Interviewer: The target is a DUF397 domain-containing protein from Jiangella, with this sequence: MSGQRTPDACPVKWCDETPADHFGRHRQYVGEVQFDGRQPVTSIHVGLEAPQDAARPVLVVTVAAARPSRYQAAELSWEQADELAAMLTGAGKRWRA

The starting binder is a nanobody, numbered sequentially along its chain: DVQLVESGGGLVQAGGSLRVSCAASGRISSIQAMGWFRQAPGKEREFVAAILLDFGVTYYADSVKGRFTISRDSAKNTVYLQMNSLKPEDTAVYYCAADTGRYHDFESMANELEYWGQGTQVTVSS

Predicted complex (target, then binder):
Amino acid sequence: MSGQRTPDACPVKWCDETPADHFGRHRQYVGEVQFDGRQPVTSIHVGLEAPQDAARPVLVVTVAAARPSRYQAAELSWEQADELAAMLTGAGKRWRA
Amino acid sequence: DVQLVESGGGLVQAGGSLRVSCAASGRISSIQAMGWFRQAPGKEREFVAAILLDFGVTYYADSVKGRFTISRDSAKNTVYLQMNSLKPEDTAVYYCAADTGRYHDFESMANELEYWGQGTQVTVSS
């Protein structure tokens, strides 16, 4: 059992939610890309999620947009995450600059 | 099997502030987003604000942007709407709603939200 490191810390080590009871779901913020408003998409977020009783997190990618306000999220397997990362890195190496 | 209970409504003078709350219970782990909608007499229910619980991304209707702030208190499974610089036009019943899907368009798909609270009255006097 993860110890209580602070009064507010989640006992699940990879979870970065504070306080610990966070709408019944463990979460970790991985990162985001912000957009400058020239298109409806406002941000793309990457994070980890698990229900409180789940042993392993899933990776979630969320696209947020405005006009109208909306979002779409996708859960990725680790294999799908590796594929996406490879495509992005590969395109960048080929065409960047 | 998600229950939403609003509180904090009341009467306030124009220019004043008020905070309404929405407490969630039941199968709360299924909730992806929570939001506020309002309905004035004789008008359609309109989107006010929403927050994604995963990362705290917020959305606001243009009519309230800069004056209203949505936030979450994960320790209490509660979402707040802080309403500042209130105008008589903000008078309405304010409803909390929850989305359990992976997609939502808050402005065009309000009727498709599955979980709603009973509403709390906010009245702004001149």

Designer: All structures and binding outcomes here are computed predictions, not measurements.

Interviewer: Take V57I+R102Y. The binder's Val57, in CDR2, touches target His45. Its Arg102, in CDR3, forms salt bridges with target Glu49 and Glu75 but lies near Arg25. What happens?

Designer: Computed binding goes up, making this the running best. Ile57 also reaches target Ala64. Tyr102 keeps the hydrogen bonds to target Gln72 and Ala73 and trades the salt bridges for a hydrogen bond to Glu75. Extra packing or relief of charge repulsion could explain the gain.

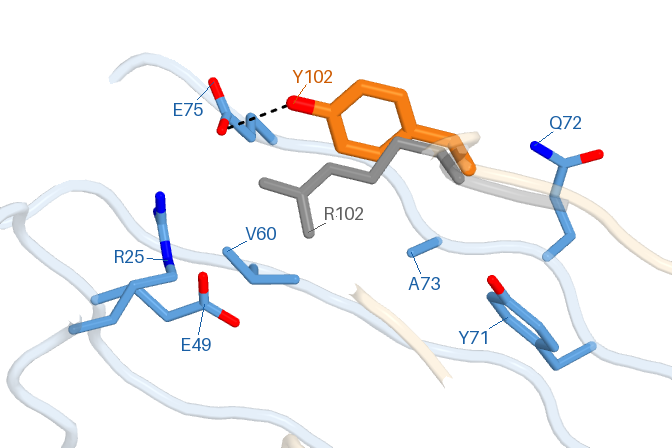
R102Y, with the old side chain gray, the new one orange, and target residues including Arg25, Glu49 and Glu75 blue. Dashes in these pictures mark polar contacts in a single prediction; only those that persist from model to model count as bonds in the text.

Interviewer: And Y59F+H104M? In CDR2, Tyr59 rests on target Ser69 and hydrogen-bonds to the Arg70 backbone. In CDR3, His104 lies against target Tyr71, pairing with its backbone.

Designer: Predicted binding is greatly improved, and both substitutions carry forward. Phe59 gives up the hydrogen bond and packs against target Ala64, Ser69 and Arg70, while Met104 keeps the histidine's contacts. Less polar side chains may be easier to bury here, though neither is tested alone.

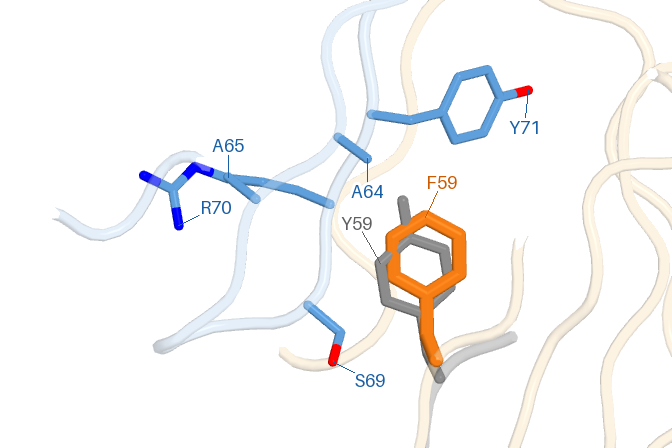
Y59F beside target Ala64, Ser69 and Arg70.

Interviewer: What about F59L+D99F, replacing that new ring and CDR3's Asp99, which hydrogen-bonds to target Tyr71?

Designer: The pair is predicted to be neutral, so the running best stands. Both new side chains only graze the target, though binder Tyr60 gains a backbone hydrogen bond to target Ser69. That may offset the losses.

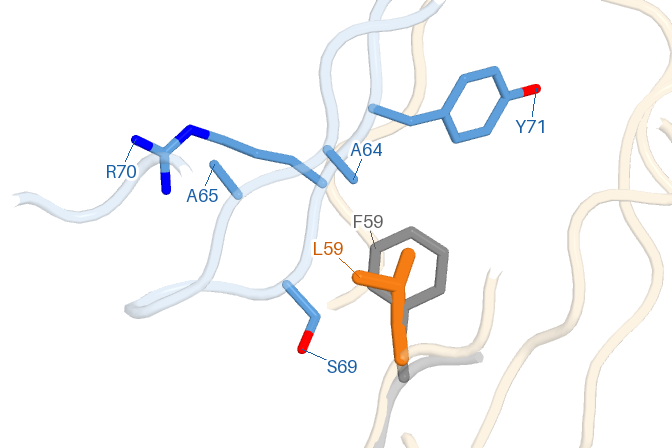
F59L near target Ala64, Ala65, Ser69 and Arg70.

Interviewer: In D54G+Y103E, CDR2's Asp54 has a salt bridge to target Arg27 but sits near Glu49. CDR3's Tyr103 contacts target Tyr71 and Gln72.

Designer: Predicted binding is essentially unchanged, and neither is kept. Gly54 makes little contact, and Glu103 retains only target Gln72. Losing an attraction and a repulsion together at position 54 may roughly cancel.

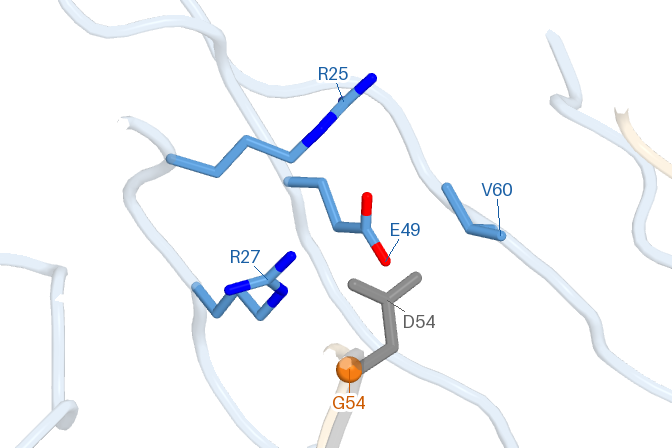
D54G near target Arg27 and Glu49.

Interviewer: How does D54S+D99E fare? It replaces the binder aspartates beside target Arg27 and Glu49, and beside Tyr71.

Designer: It is predicted to stabilize the complex and becomes the running best. Ser54 hydrogen-bonds to target Glu49, turning a repulsive neighbor into a partner, which glycine's lack of a side chain would not allow. Glu99 hardly reaches target Tyr71, so serine is the likelier contributor, though that is an inference.

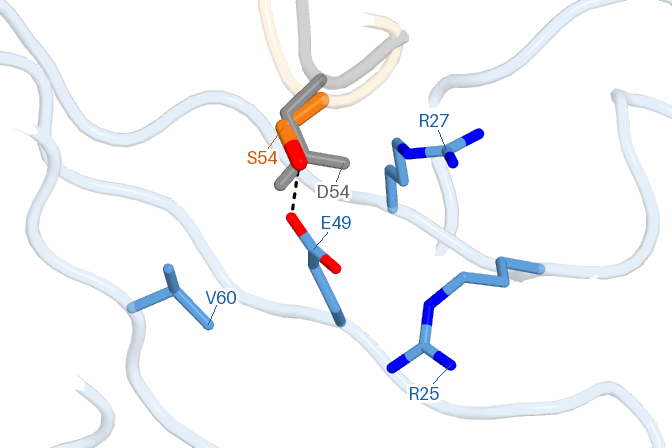
D54S with target Arg27 and Glu49.

Interviewer: Consider L53W+F106N. CDR2's Leu53 packs against target Phe23, with a backbone hydrogen bond to Arg27. CDR3's Phe106 lies on target Ser69 and Tyr71, pairing with the Ser69 backbone.

Designer: Computed binding goes down sharply, and the variant is dropped. The prediction yields no reliable placement, so there are no contacts to interpret. Tryptophan might crowd its site, or asparagine might poorly replace a nonpolar ring.

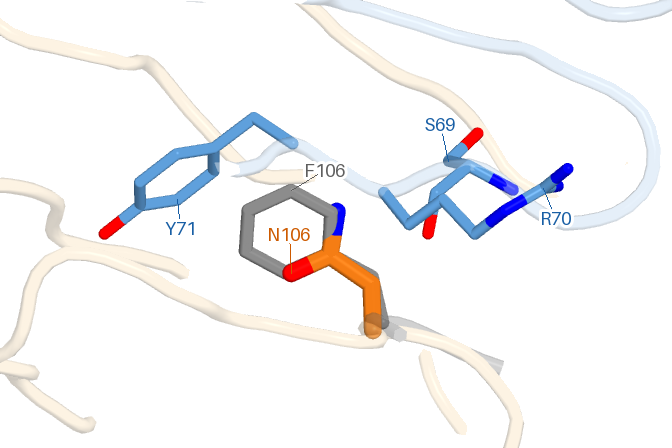
F106N with target Ser69, Arg70 and Tyr71.

Interviewer: What of S29A+F59K? CDR1's Ser29 touches target Gly24 and has a backbone hydrogen bond to Arg25, while Phe59 covers target Ala64, Ser69 and Arg70.

Designer: That is predicted to be deleterious, so we leave it. Ala29 loses the hydrogen bond. Lys59 finds one with target Thr42 but keeps only Ser69 of the earlier packing. A charged chain probably suits this patch less than a nonpolar one.

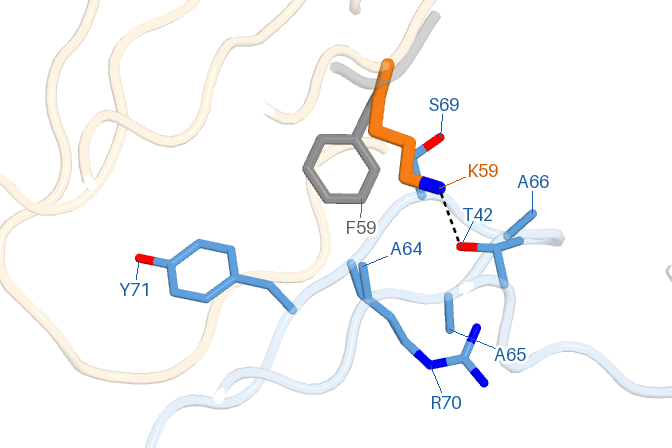
F59K among target Thr42, Ala64, Ser69 and Arg70.

Interviewer: Then F55D+Y103E. CDR2's Phe55 sits against target Tyr29 and Gly47, and Tyr103 against target Gln72.

Designer: Predicted binding is reduced, and the running best stays. Asp55 touches target His45 instead, binder Ser54 loses its bond to target Glu49, and Glu103 adds one to target Gln72. Since Y103E also appears in a neutral variant, losing the Phe55 ring is the likelier cause.

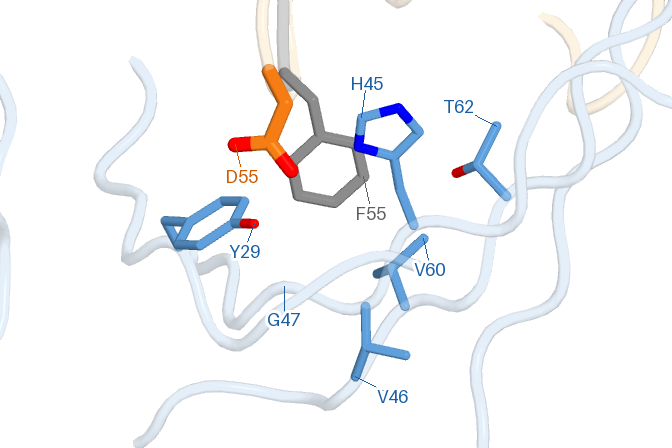
F55D near target Tyr29, His45 and Gly47.

Interviewer: And I57T+F106M, where Ile57 leans on target His45 and Phe106 on target Ser69 and Tyr71?

Designer: This is predicted to destabilize the complex and is set aside. Thr57 hydrogen-bonds to target His45, and Met106 keeps the ring's partners. However, binder Phe47 and Glu107 lose contacts with target Ser69, and binder Ser54 its bond to target Glu49. The substitutions may unsettle their neighbors.

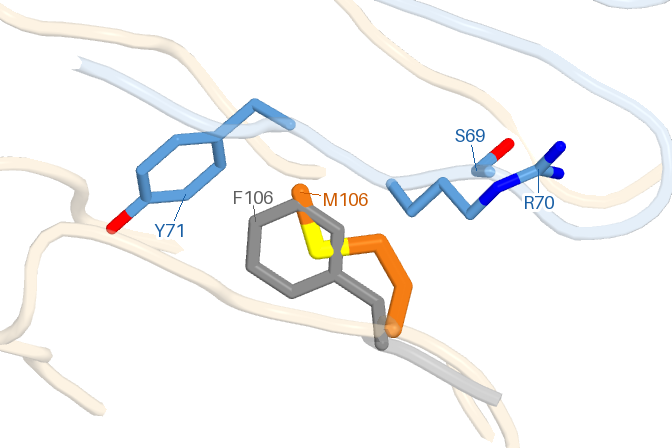
F106M beside target Ser69 and Tyr71.

Interviewer: S29R+L53Y changes the serine at target Gly24 and Arg25, and the leucine at target Phe23 and Arg27. What is the result?

Designer: Computed binding goes down steeply, so neither carries forward. Tyr53 preserves the leucine's contacts, but Arg29 loses the hydrogen bond to target Arg25. Added bulk, or positive charge near the target's arginines, could be responsible, although the contacts alone hardly explain so large a fall.

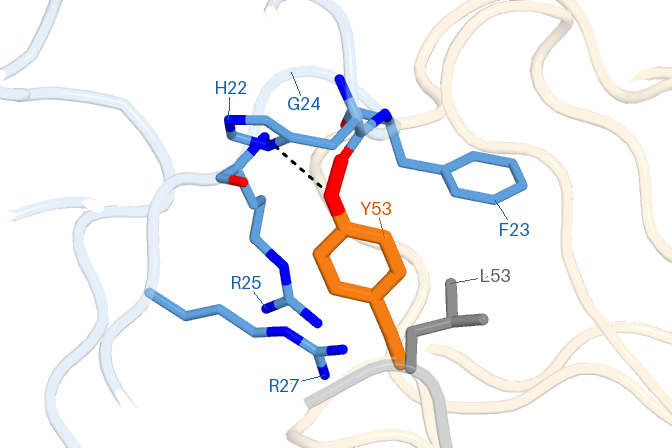
L53Y next to target Phe23 and Arg27.

Interviewer: What about F59Y+F106G? Both rings touch target Ser69, with Phe59 also on Ala64 and Arg70, and Phe106 on Tyr71.

Designer: The pair is predicted to be strongly deleterious and is discarded. No dependable bound arrangement emerges. Tyr59 is compatible with a modelled complex in the starting design, so I suspect mainly Gly106, which removes a ring and makes the loop more flexible.

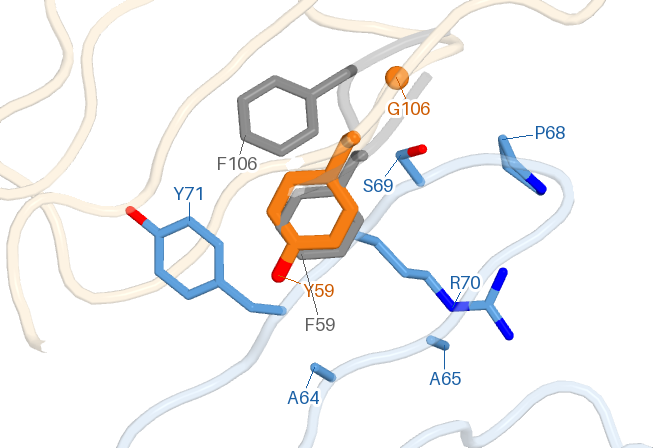
F59Y+F106G around target Ala64, Ser69, Arg70 and Tyr71.

Interviewer: Take Y102L+M104R. Tyr102 contacts target Gln72, Ala73 and Glu75, and Met104 lies along target Tyr71.

Designer: Predicted binding is about unchanged, so the running best remains. Leu102 loses target Glu75, but both positions keep their backbone hydrogen bonds, and Arg104 still packs on target Tyr71. This stretch seems to rely on backbone pairing, which many side chains can support.

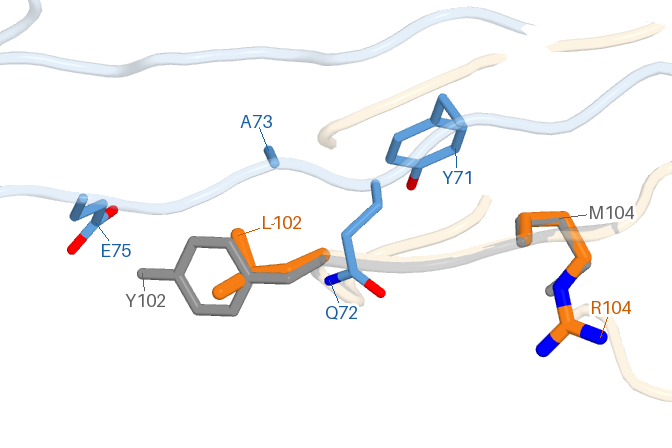
Y102L+M104R along target Tyr71, Gln72, Ala73 and Glu75.

Interviewer: How about S54E+F55I? Ser54 hydrogen-bonds to target Glu49, and Phe55 meets target Tyr29 and Gly47.

Designer: Computed binding goes down, and the variant is not kept. Glu54 touches target Arg27 but puts negative charge back beside Glu49. Ile55 contacts target His45 instead of the ring's partners. Repulsion and lost aromatic packing are both plausible costs.

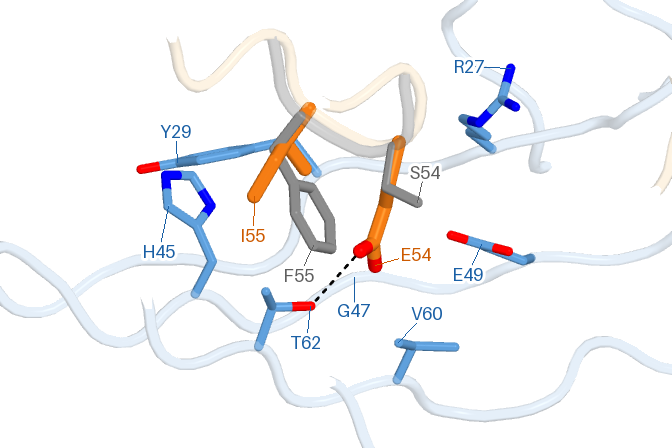
S54E+F55I near target Arg27, Tyr29, His45 and Glu49.

Interviewer: S54Y+Y103R also replaces the serine bonded to target Glu49, along with the tyrosine on target Gln72.

Designer: Predicted binding is reduced, leaving the running best in place. Tyr54 packs on target Arg27, Gly47 and Glu49 and hydrogen-bonds to the Gly47 and Leu48 backbones, while Arg103 stays on target Gln72. Binder Tyr102 and Glu107 lose hydrogen bonds, so the local gains may come at CDR3's expense.

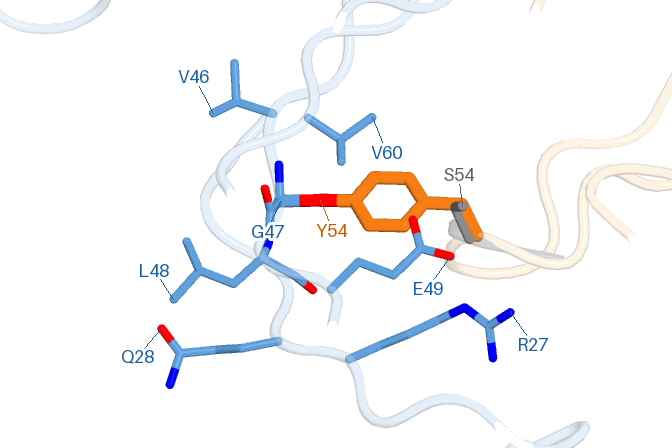
S54Y with target Arg27, Gly47, Leu48 and Glu49.

Interviewer: And A33G+I57W? CDR1's Ala33 touches target Tyr71, and Ile57 touches target His45.

Designer: They are predicted to destabilize the complex severely and are dropped. Gly33 has no persistent contact, and Trp57 leaves target His45 for Ser43 and Ala64. One change may open a gap while the other overfills its site.

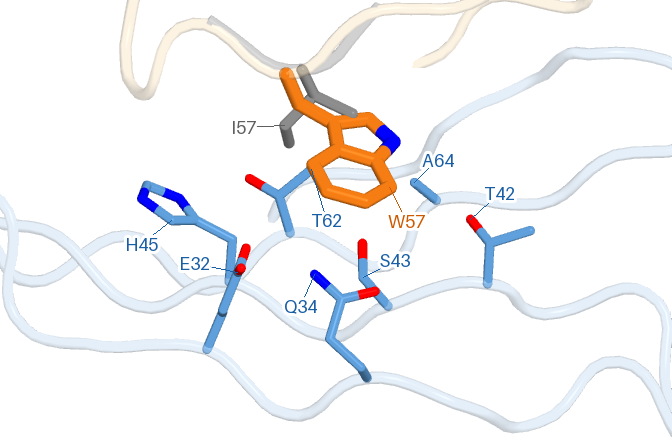
I57W among target Ser43, His45 and Ala64.

Interviewer: What happens with L53T+F106I, replacing the leucine on target Phe23 and Arg27, and the ring on target Ser69 and Tyr71?

Designer: Predicted binding is greatly reduced, so neither is kept. Thr53 adds a hydrogen bond to target Arg27, but Ile106 loses target Tyr71, and binder Phe47 and Glu107 lose their Ser69 contacts. A shorter, branched side chain probably cannot fill the ring's space, though Thr53 may share the cost.

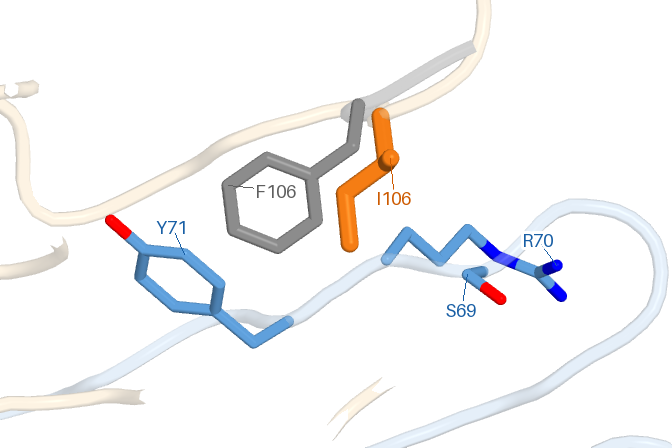
F106I near target Ser69 and Tyr71.

Interviewer: Which design comes out best overall?

Designer: The one carrying D54S+V57I+Y59F+D99E+R102Y+H104M. Its predicted binding is greatly improved over the start, with moderate confidence in the modelled interface. Its sequence is: DVQLVESGGGLVQAGGSLRVSCAASGRISSIQAMGWFRQAPGKEREFVAAILLSFGITFYADSVKGRFTISRDSAKNTVYLQMNSLKPEDTAVYYCAAETGYYMDFESMANELEYWGQGTQVTVSS

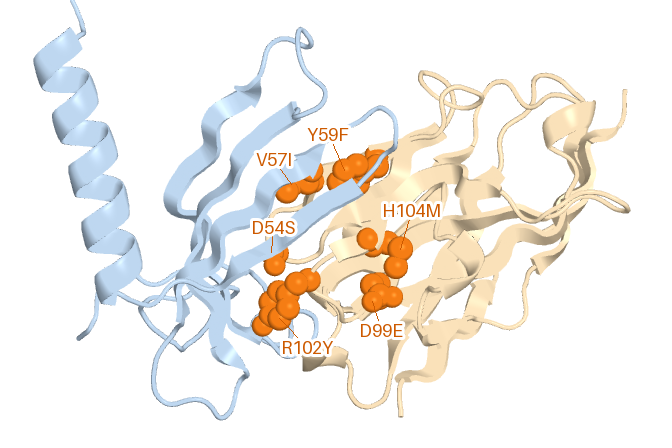
The final complex, with the target pale blue, the binder pale orange, and side chains that differ from the start as orange spheres.

Interviewer: What does this target want from a binder?

Designer: The predictions favor CDR3 backbone pairing with target Ser69, Tyr71 and Ala73, with some side-chain freedom at binder positions 102 and 104. Binder Phe106 and Ala33 pack against target Tyr71, while binder Ile28, Met34 and Leu53 gather around target Phe23. Every variant replacing Leu53 or Phe106 lowers computed binding, though always alongside another substitution.

In CDR2, they favor a small, uncharged hydrogen-bonding residue at 54 facing target Glu49, phenylalanine at 55 against target Tyr29 and Gly47, a moderate aliphatic side chain at 57 on target His45, and a nonpolar one at 59 near target Ala64. In CDR1, they favor keeping Ser29 beside target Arg25.

They argue against negative charge at binder positions 54 and 55, lysine at 59, bulky rings at 53, 54 or 57, and giving up close packing merely to gain a hydrogen bond.